User: The target is the L7Ae/L30e/S12e/Gadd45 family ribosomal protein of Staphylococcus auricularis.

Target sequence: MMDTKIQNFLGLAMRARKVKSGESVILTDIKKQRIKLVIVAEDAAENTQKLMRNKCASYRIPIRIYGTRDALGQALGKAEAVNIGLTDQGFATKLMSMIDEYRKE

Starting nanobody, numbered sequentially: QVQLQESGGGLVQAGGSLRLSCAASGSIGGLHIWTWYRQAPGKQREWVATMLSSGMKFYASSVEGRFTLSRDNAKNTVYLQMNSLKPEDTAVYYCNLLIGTSEYWGQGTQVTVSS

The predicted pose of the binder on its target:
């Protein structure tokens, strides 16, 4: 389901401590300008997607709807993940590039 | 206990090349991740490139196509070949090694690219 290169990159970002997960943590850190990219699972509830889109728009944080909760969870070594925030600009820029390139296929 | 030593930094004109080395002393058993970061004066440290123990490599967009990672497992050494250098590549370059949950940093090597 999720591209293998992207999955490995998310795992790298997690091990490098550049990833936050969990709605409350991400919302708090968005306000503090600590989040550089938000990923929301494709199978997240519509209200969750709307909340994150609205918050990211207000703080001018890029957002992507990508991956299922199971695939995101596996990349992070968790059972599932619905909301992920990258805290490093370099990792965020690279991840967006890979996601956007994958989708243009 | 692992210690990292960077080398290969220096002064070079724009368009030039340098090869950085990072040698680890001690054992690097199991899964490990080599990462290069850099920090210019007055700026935050930024990610440059990473090699996973599988050999899979990732590069920051600002350096992709110009910088190349390689390694010599017998010497516990990772290399960063930097080509087509630009003044904005000027920074102290730091080697980072992650083994399990343990993180090790080198002391850095200065790279200066003159225009």
């Amino acid at each position: 389901m999720m591209d293998t290169k992207i999955q490995n990159f998310l795992g790298l970002a997690m091990r490098a401590r550049k990833v936050k997960s969990g709605e409350s943590v991400i919302l708090t850190d968005i306000k503090k300008q600590r989040i550089k990219l938000v990923i929301v699972a494709e199978d997240a509830a519509e209200n969750t997607q709307k909340l994150m889109r609205n918050k990211c728009a207000s703080y001018r944080i890029p957002i992507r709807i990508y991956g299922t909760r199971d695939a995101l969870g596996q990349a992070l070594g968790k059972a599932e993940a619905v909301n992920i925030g990258l805290t490093d600009q370099g990792f965020a820029t690279k991840l967006m590039s890979m996601i956007d390139e994958y989708r243009k296929e | 206990q692992v210690q990292l030593q960077e080398s290969g930094g220096g002064l070079v004109q724009a368009g030039g090349s340098l090869r950085l080395s990072c040698a680890a002393s001690g054992s690097i058993g199991g899964l490990h991740i080599w990462t290069w970061y850099r920090q210019a004066p007055g700026k935050q440290r930024e990610w440059v490139a990473t090699m996973l123990s599988s050999g899979m490599k990732f590069y920051a967009s600002s350096v992709e196509g110009r910088f190349t990672l390689s390694r010599d497992n017998a010497k516990n050494t990772v290399y960063l070949q930097m080509n087509s250098l630009k003044p904005e590549d000027t920074a102290v370059y730091y080697c980072n090694l992650l083994i399990g949950t343990s993180e090790y940093w080198g002391q850095g090597t200065q790279v200066t690219v003159s225009s």

Model: All structures and binding changes here are computed predictions, not observations.

User: Does Leu31Asp with Phe58Asp improve binding?

Model: No, the prediction is a large regression. In CDR1, Leu31 has no steady contact, but CDR2's Phe58 packs against target Lys5, Asn8, Phe9, Leu12 and Met98. The variant has no reliable pose, possibly because it gives up that packing.

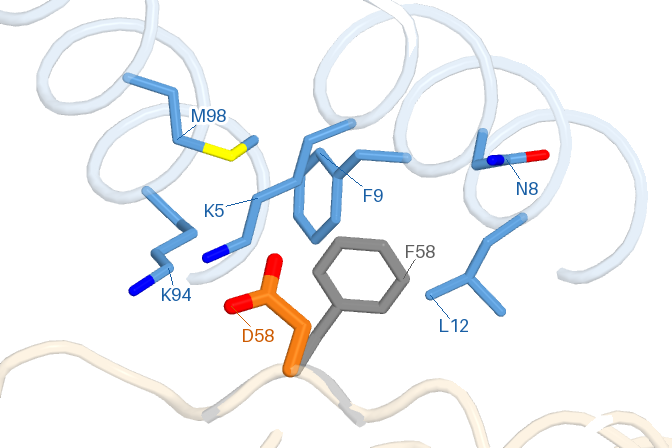
Phe58Asp overlaid on the starting pose near target Phe9 and Leu12, with the old side chain gray, the new orange and target residues blue. Each close-up shows one of several predicted models, with close polar atoms joined by dashes; only those that persist from model to model count as bonds in the text.

User: Will the target be bound less tightly after Ile33Trp, Thr50Phe and Thr101Glu?

Model: Yes, far less tightly, in the prediction. Ile33 and Thr50 both rest on target Leu12, while CDR3's Thr101 grazes target Arg17. Two aromatics may crowd Leu12, though no dependable pose emerges.

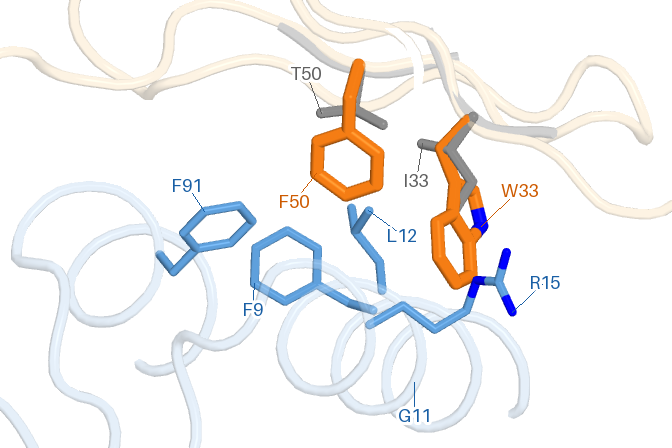
Ile33Trp and Thr50Phe overlaid on the starting pose near target Leu12 and Arg15.

User: Would Leu31Asp, Phe58Asp and Thr101Asp together be worth keeping?

Model: Yes, predicted binding improves, and this becomes the parent, the design that further mutations build on. In a shifted pose, Asp31, Asp58 and Asp101 form salt bridges with target Arg15, Lys94 and Arg17, respectively. Only Thr101Asp separates this from the first step, so it rescues that combination, plausibly by complementing the target's positive charge.

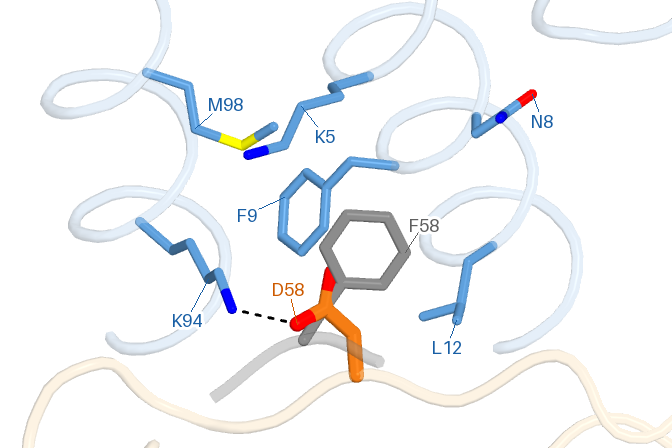
Phe58Asp near target Phe9 and Lys94.

User: Is Asp31Gln with Ser53Asp and Leu98Glu a gain-of-binding variant?

Model: No, it is predicted to lose heavily, with no credible pose. Gln31 cannot keep the salt bridge to target Arg15, and Glu98 puts charge where leucine packs on target Ala16 and Arg17. Ser53 has no steady contact to lose.

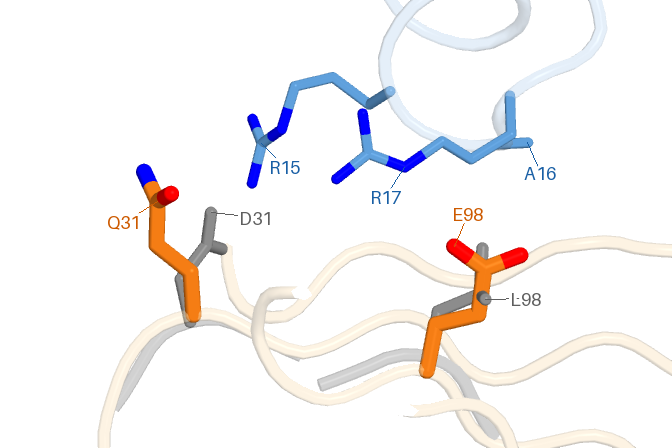
Leu98Glu and Asp31Gln overlaid on the parent pose near target Arg15, Ala16 and Arg17.

User: Any binding penalty from Asp58Tyr?

Model: None; it is a predicted bonus and becomes the parent. Tyr58 trades the salt bridge with target Lys94 for packing on Lys5, Phe9 and Met98, plus hydrogen bonds to the Lys5 and Phe9 backbone. A ring with a hydroxyl seems to suit this helical surface. The pose shifts, bringing binder Glu103 to target Arg17 and the Gly100 backbone to target Arg15.

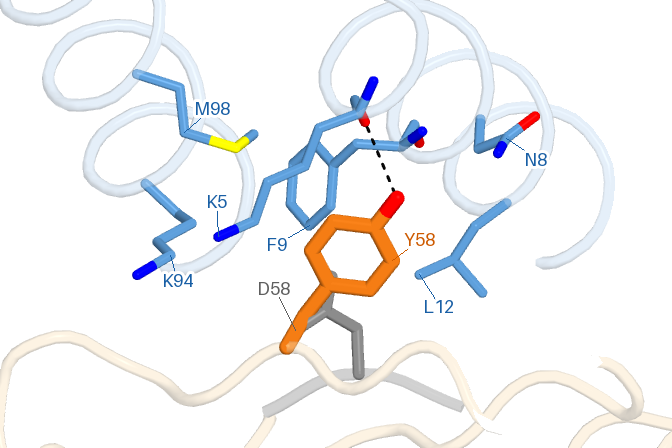
Asp58Tyr near target Lys5, Phe9 and Met98.

User: Does Leu98Asp represent an improvement?

Model: No, a large computed regression. Leu98 packs on target Arg15, whereas Asp98 pairs with target Arg17 and Lys18 in a different pose. Those salt bridges apparently cannot make up for the original fit.

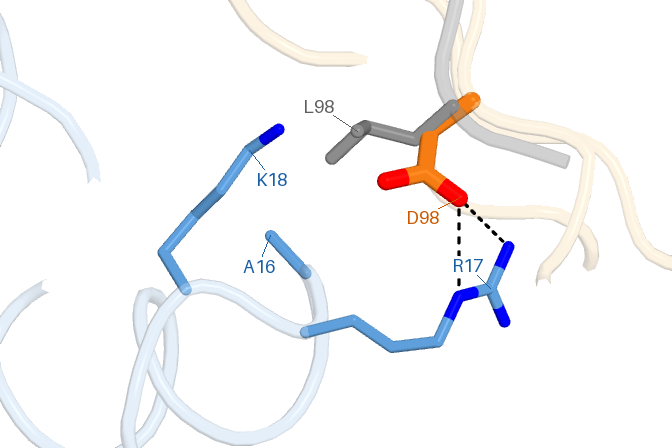
Leu98Asp near target Arg17 and Lys18, with the parent overlaid on the new pose.

User: Is binding weaker after Leu52Tyr and Tyr58Phe?

Model: Yes, much weaker, by prediction. Leu52 only brushes target Asn8, and Tyr52 gains a hydrogen bond to target Arg15. However, Phe58 lacks the hydroxyl that bonds to the target backbone, and binder Asp31, Gly100 and Glu103 lose their arginine contacts. Either mutation could be responsible.

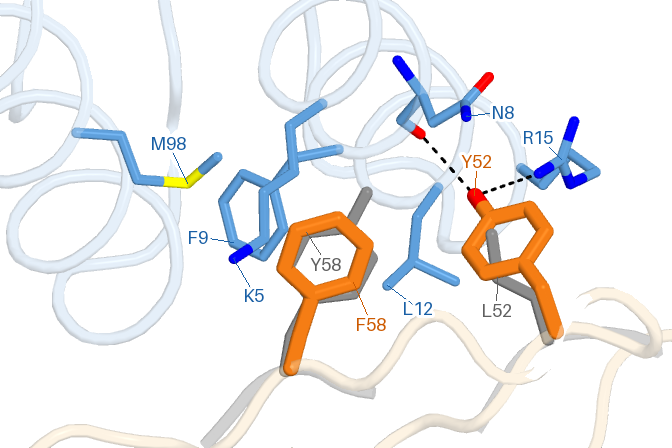
Tyr58Phe and Leu52Tyr near target Lys5, Phe9 and Arg15.

User: Would Ile33Glu, Thr50Met and Gly100Gln be worth adopting?

Model: No, predicted binding declines sharply, leaving no trustworthy pose. Ile33 and Thr50 cover target Leu12, a poor partner for a charge. Replacing the flexible Gly100 might also disturb its backbone bond to target Arg15.

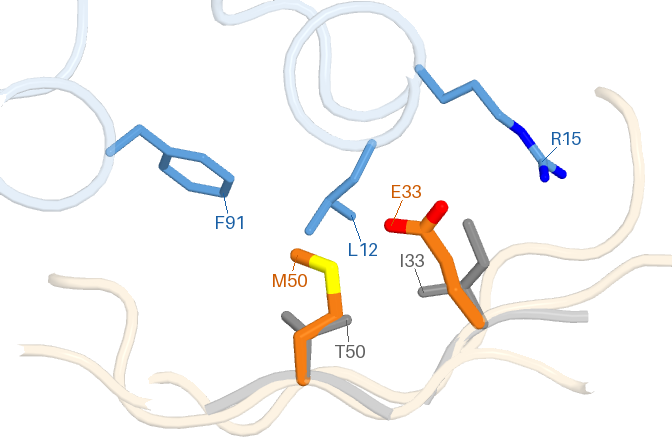
Ile33Glu and Thr50Met overlaid on the parent pose near target Leu12 and Arg15.

User: Should Leu52Ile with Tyr59Trp count as a gain?

Model: No, it is a large predicted loss. Position 52 swaps a faint contact with target Asn8 for one with Leu12. Tyr59's backbone hydrogen bond to target Lys94 fades to a light touch with Trp59, which may outweigh small gains elsewhere.

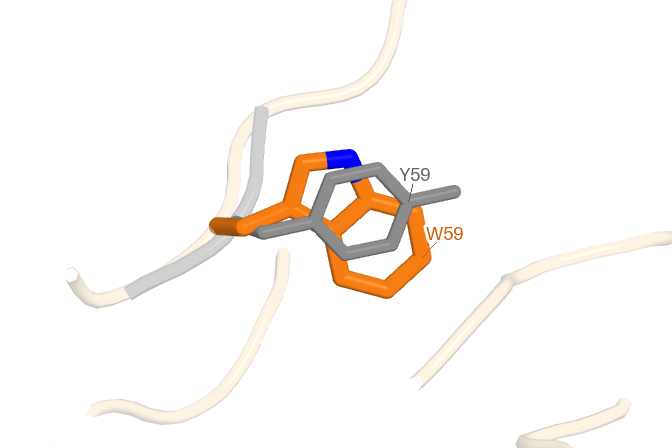
Tyr59Trp, with no target residue close enough to draw.

User: Any penalty from Asp101Asn?

Model: Yes, a predicted penalty. In this parent Asp101 only skims target Arg17, and Asn101 has no steady contact. The negative charge may help at a distance near this basic loop.

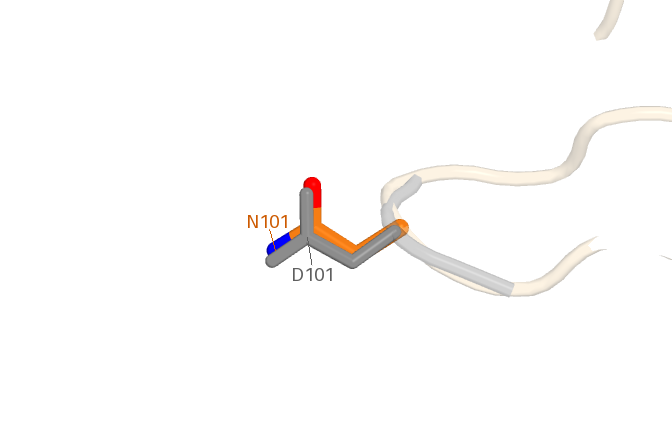
Asp101Asn, with no target residue near enough to show.

User: Do Thr50Met, Leu52Gln and Met56Ser improve binding?

Model: No, the prediction is far worse. Met50 reaches beyond target Leu12 to Phe9 and Phe91, and Gln52 packs on Leu12. But Ser56 gives up methionine's packing on target Lys5 and Asn8, binder Asp31 loses its salt bridge, and Tyr58 loses part of its hold. The added packing seems not to compensate.

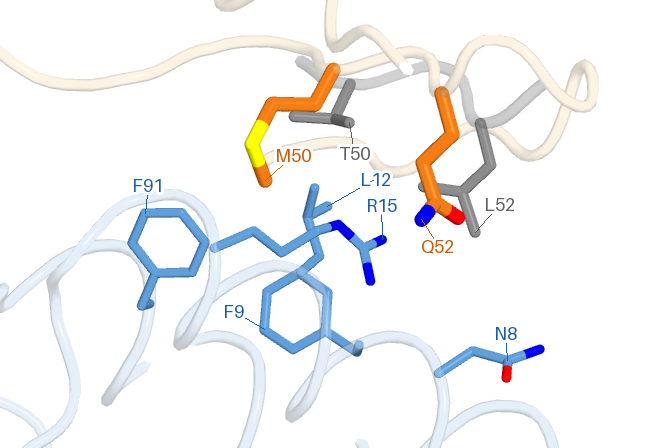
Thr50Met and Leu52Gln near target Phe9, Leu12 and Phe91.

User: Will the target be held less tightly after Glu103Leu?

Model: Yes, the computed drop is large. Glu103's salt bridge with target Arg17 gives way to no steady contact, and binder Tyr59 loses its bond to target Lys94. This suggests that CDR3 needs the charge here.

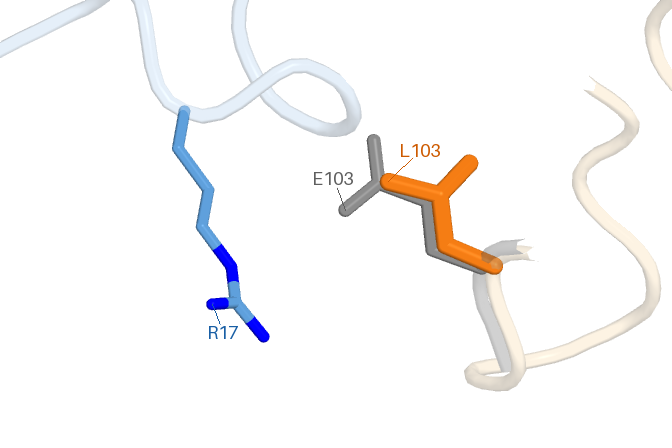
Glu103Leu near target Arg17.

User: Are Ile33Phe and Tyr58Arg worth keeping?

Model: No, predicted binding falls steeply, and the pose is unresolved. Phe33 may be too bulky for isoleucine's place against target Leu12 and Arg15, while Arg58 would replace a well-seated ring with positive charge near target Lys5.

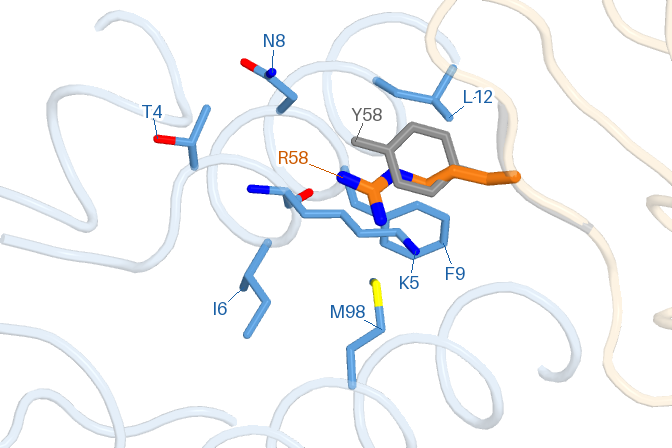
Tyr58Arg overlaid on the parent pose near target Lys5, Phe9 and Met98.

User: Is Thr50Val with Leu52Val a gain-of-binding variant?

Model: No, it is expected to lose badly, with no convincing pose. Val50 removes a hydroxyl beside target Leu12, and Val52 shortens a side chain that hardly reaches target Asn8. The contacts do not explain so large an effect.

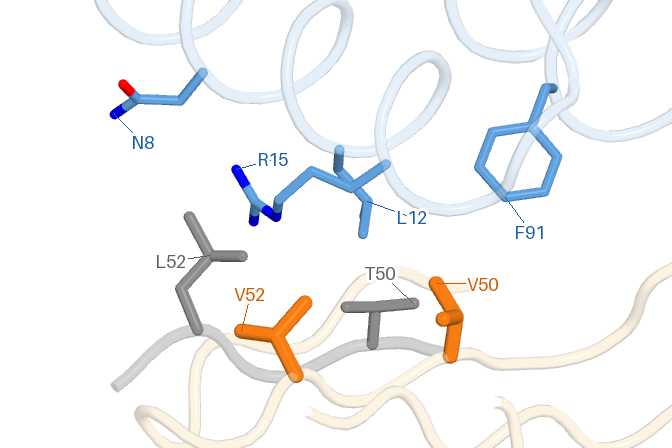
Thr50Val and Leu52Val near target Asn8 and Leu12.

User: Any penalty from Ile33Val?

Model: None predicted, and no bonus either, so the parent stays. The shorter valine only grazes target Leu12 and Arg15, where isoleucine packs. Binder Glu103 also loses its salt bridge, so that contact is not always essential.

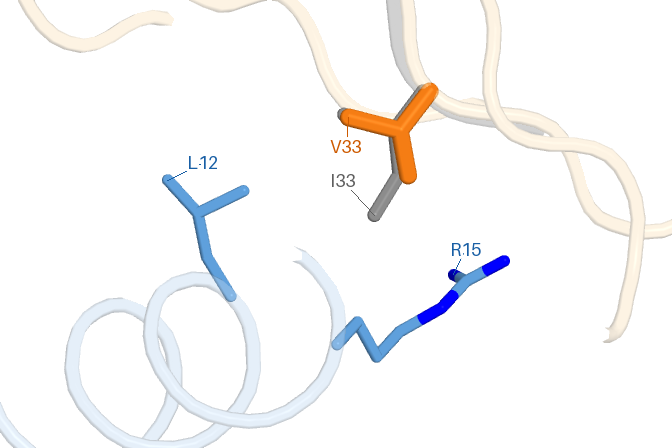
Ile33Val near target Leu12 and Arg15.

User: Does Leu98Trp represent an improvement?

Model: No, a major predicted regression. Trp98 keeps leucine's packing on target Arg15 and adds Arg17. The contacts give no clear cause, though the large ring may fit poorly.

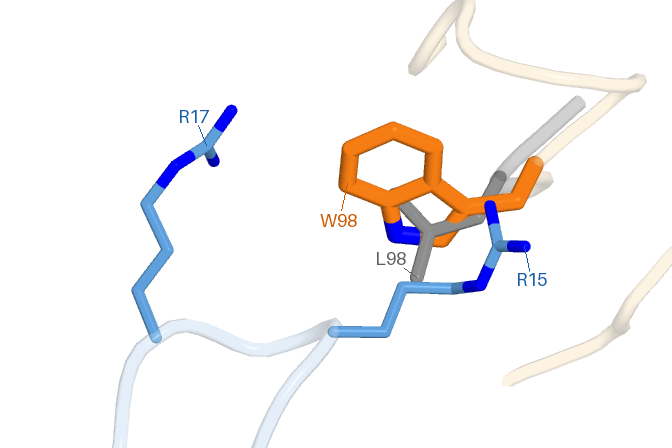
Leu98Trp near target Arg15 and Arg17.

User: Is the target bound less tightly after Thr50Ser and Leu98Ile?

Model: No, it is predicted to be bound far more tightly, making this the parent. Ser50 still packs on target Leu12, now joined by binder Leu52, and Ile98 extends leucine's packing from target Arg15 to Ala16. These small changes in shape may allow a closer fit, but neither can be credited alone.

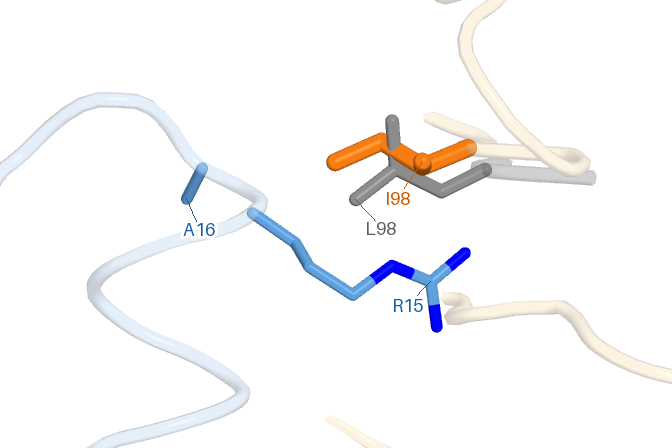
Leu98Ile near target Arg15 and Ala16.

User: Would Tyr58Ser, Tyr59Ser and Gly100Tyr be worth adopting?

Model: Not especially; predicted binding barely changes, and the parent stays. Of Tyr58's many contacts, Ser58 retains only target Phe9. Ser59 keeps the backbone bond to target Lys94, while Tyr100 loses glycine's to target Arg15. New contacts from binder Asp31 and Leu52 to Arg15, and from Ile33 to target Ala16, may offset the losses.

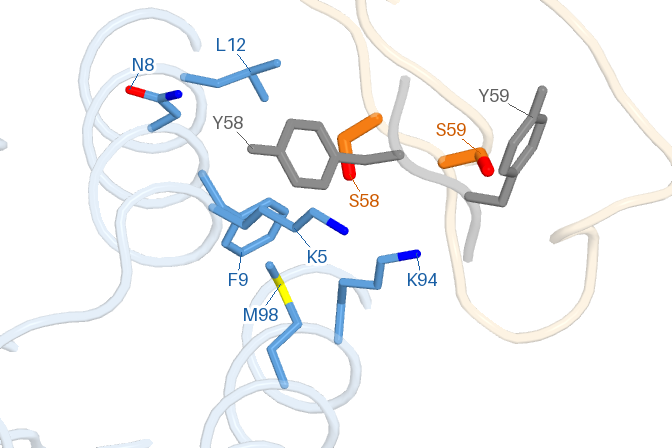
Tyr58Ser and Tyr59Ser near target Phe9 and Lys94.

User: Which design comes out best?

Model: The one carrying Leu31Asp, Thr50Ser, Phe58Tyr, Leu98Ile and Thr101Asp. It is predicted to bind far better than the start, with a confidently modelled interface.

Final sequence: QVQLQESGGGLVQAGGSLRLSCAASGSIGGDHIWTWYRQAPGKQREWVASMLSSGMKYYASSVEGRFTLSRDNAKNTVYLQMNSLKPEDTAVYYCNLIIGDSEYWGQGTQVTVSS

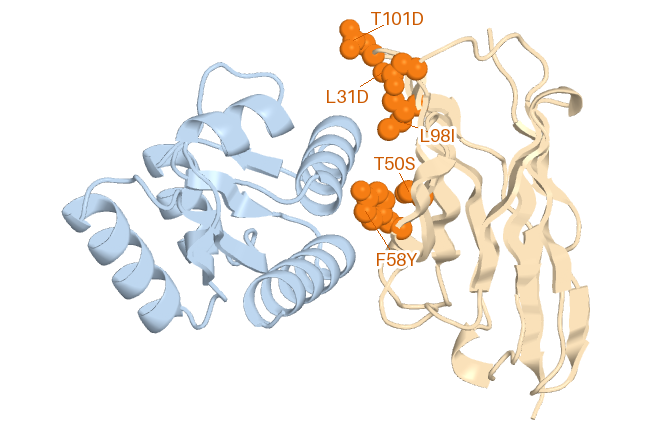
The final complex, with the target pale blue, the binder pale orange and side chains that differ from the start as orange spheres.

User: What does this target want from a binder?

Model: The predictions favor a hydrophobic core with acidic residues around it. The binder's framework Trp47, never varied, covers target Phe9, Gly90, Phe91 and Lys94. Tyr58 adds packing and backbone hydrogen bonds beside it, although serine is tolerated there in one combination. Modest side chains at binder positions 33, 50 and 52 surround target Leu12, Met56 rests on target Asn8, and a medium aliphatic residue at 98 suits target Arg15 and Ala16.

Binder Asp31, Glu103 and Glu64 pair with target Arg15, Arg17 and Lys94, respectively, and Asp101 is preferred over asparagine. The backbones of binder Tyr59 and Gly100 add hydrogen bonds to Lys94 and Arg15.

The predictions argue against neutralizing 101 or 103 and against aspartate or tryptophan at 98. Bulky residues at 33 or 50 also look unfavorable, though they appear only alongside other mutations.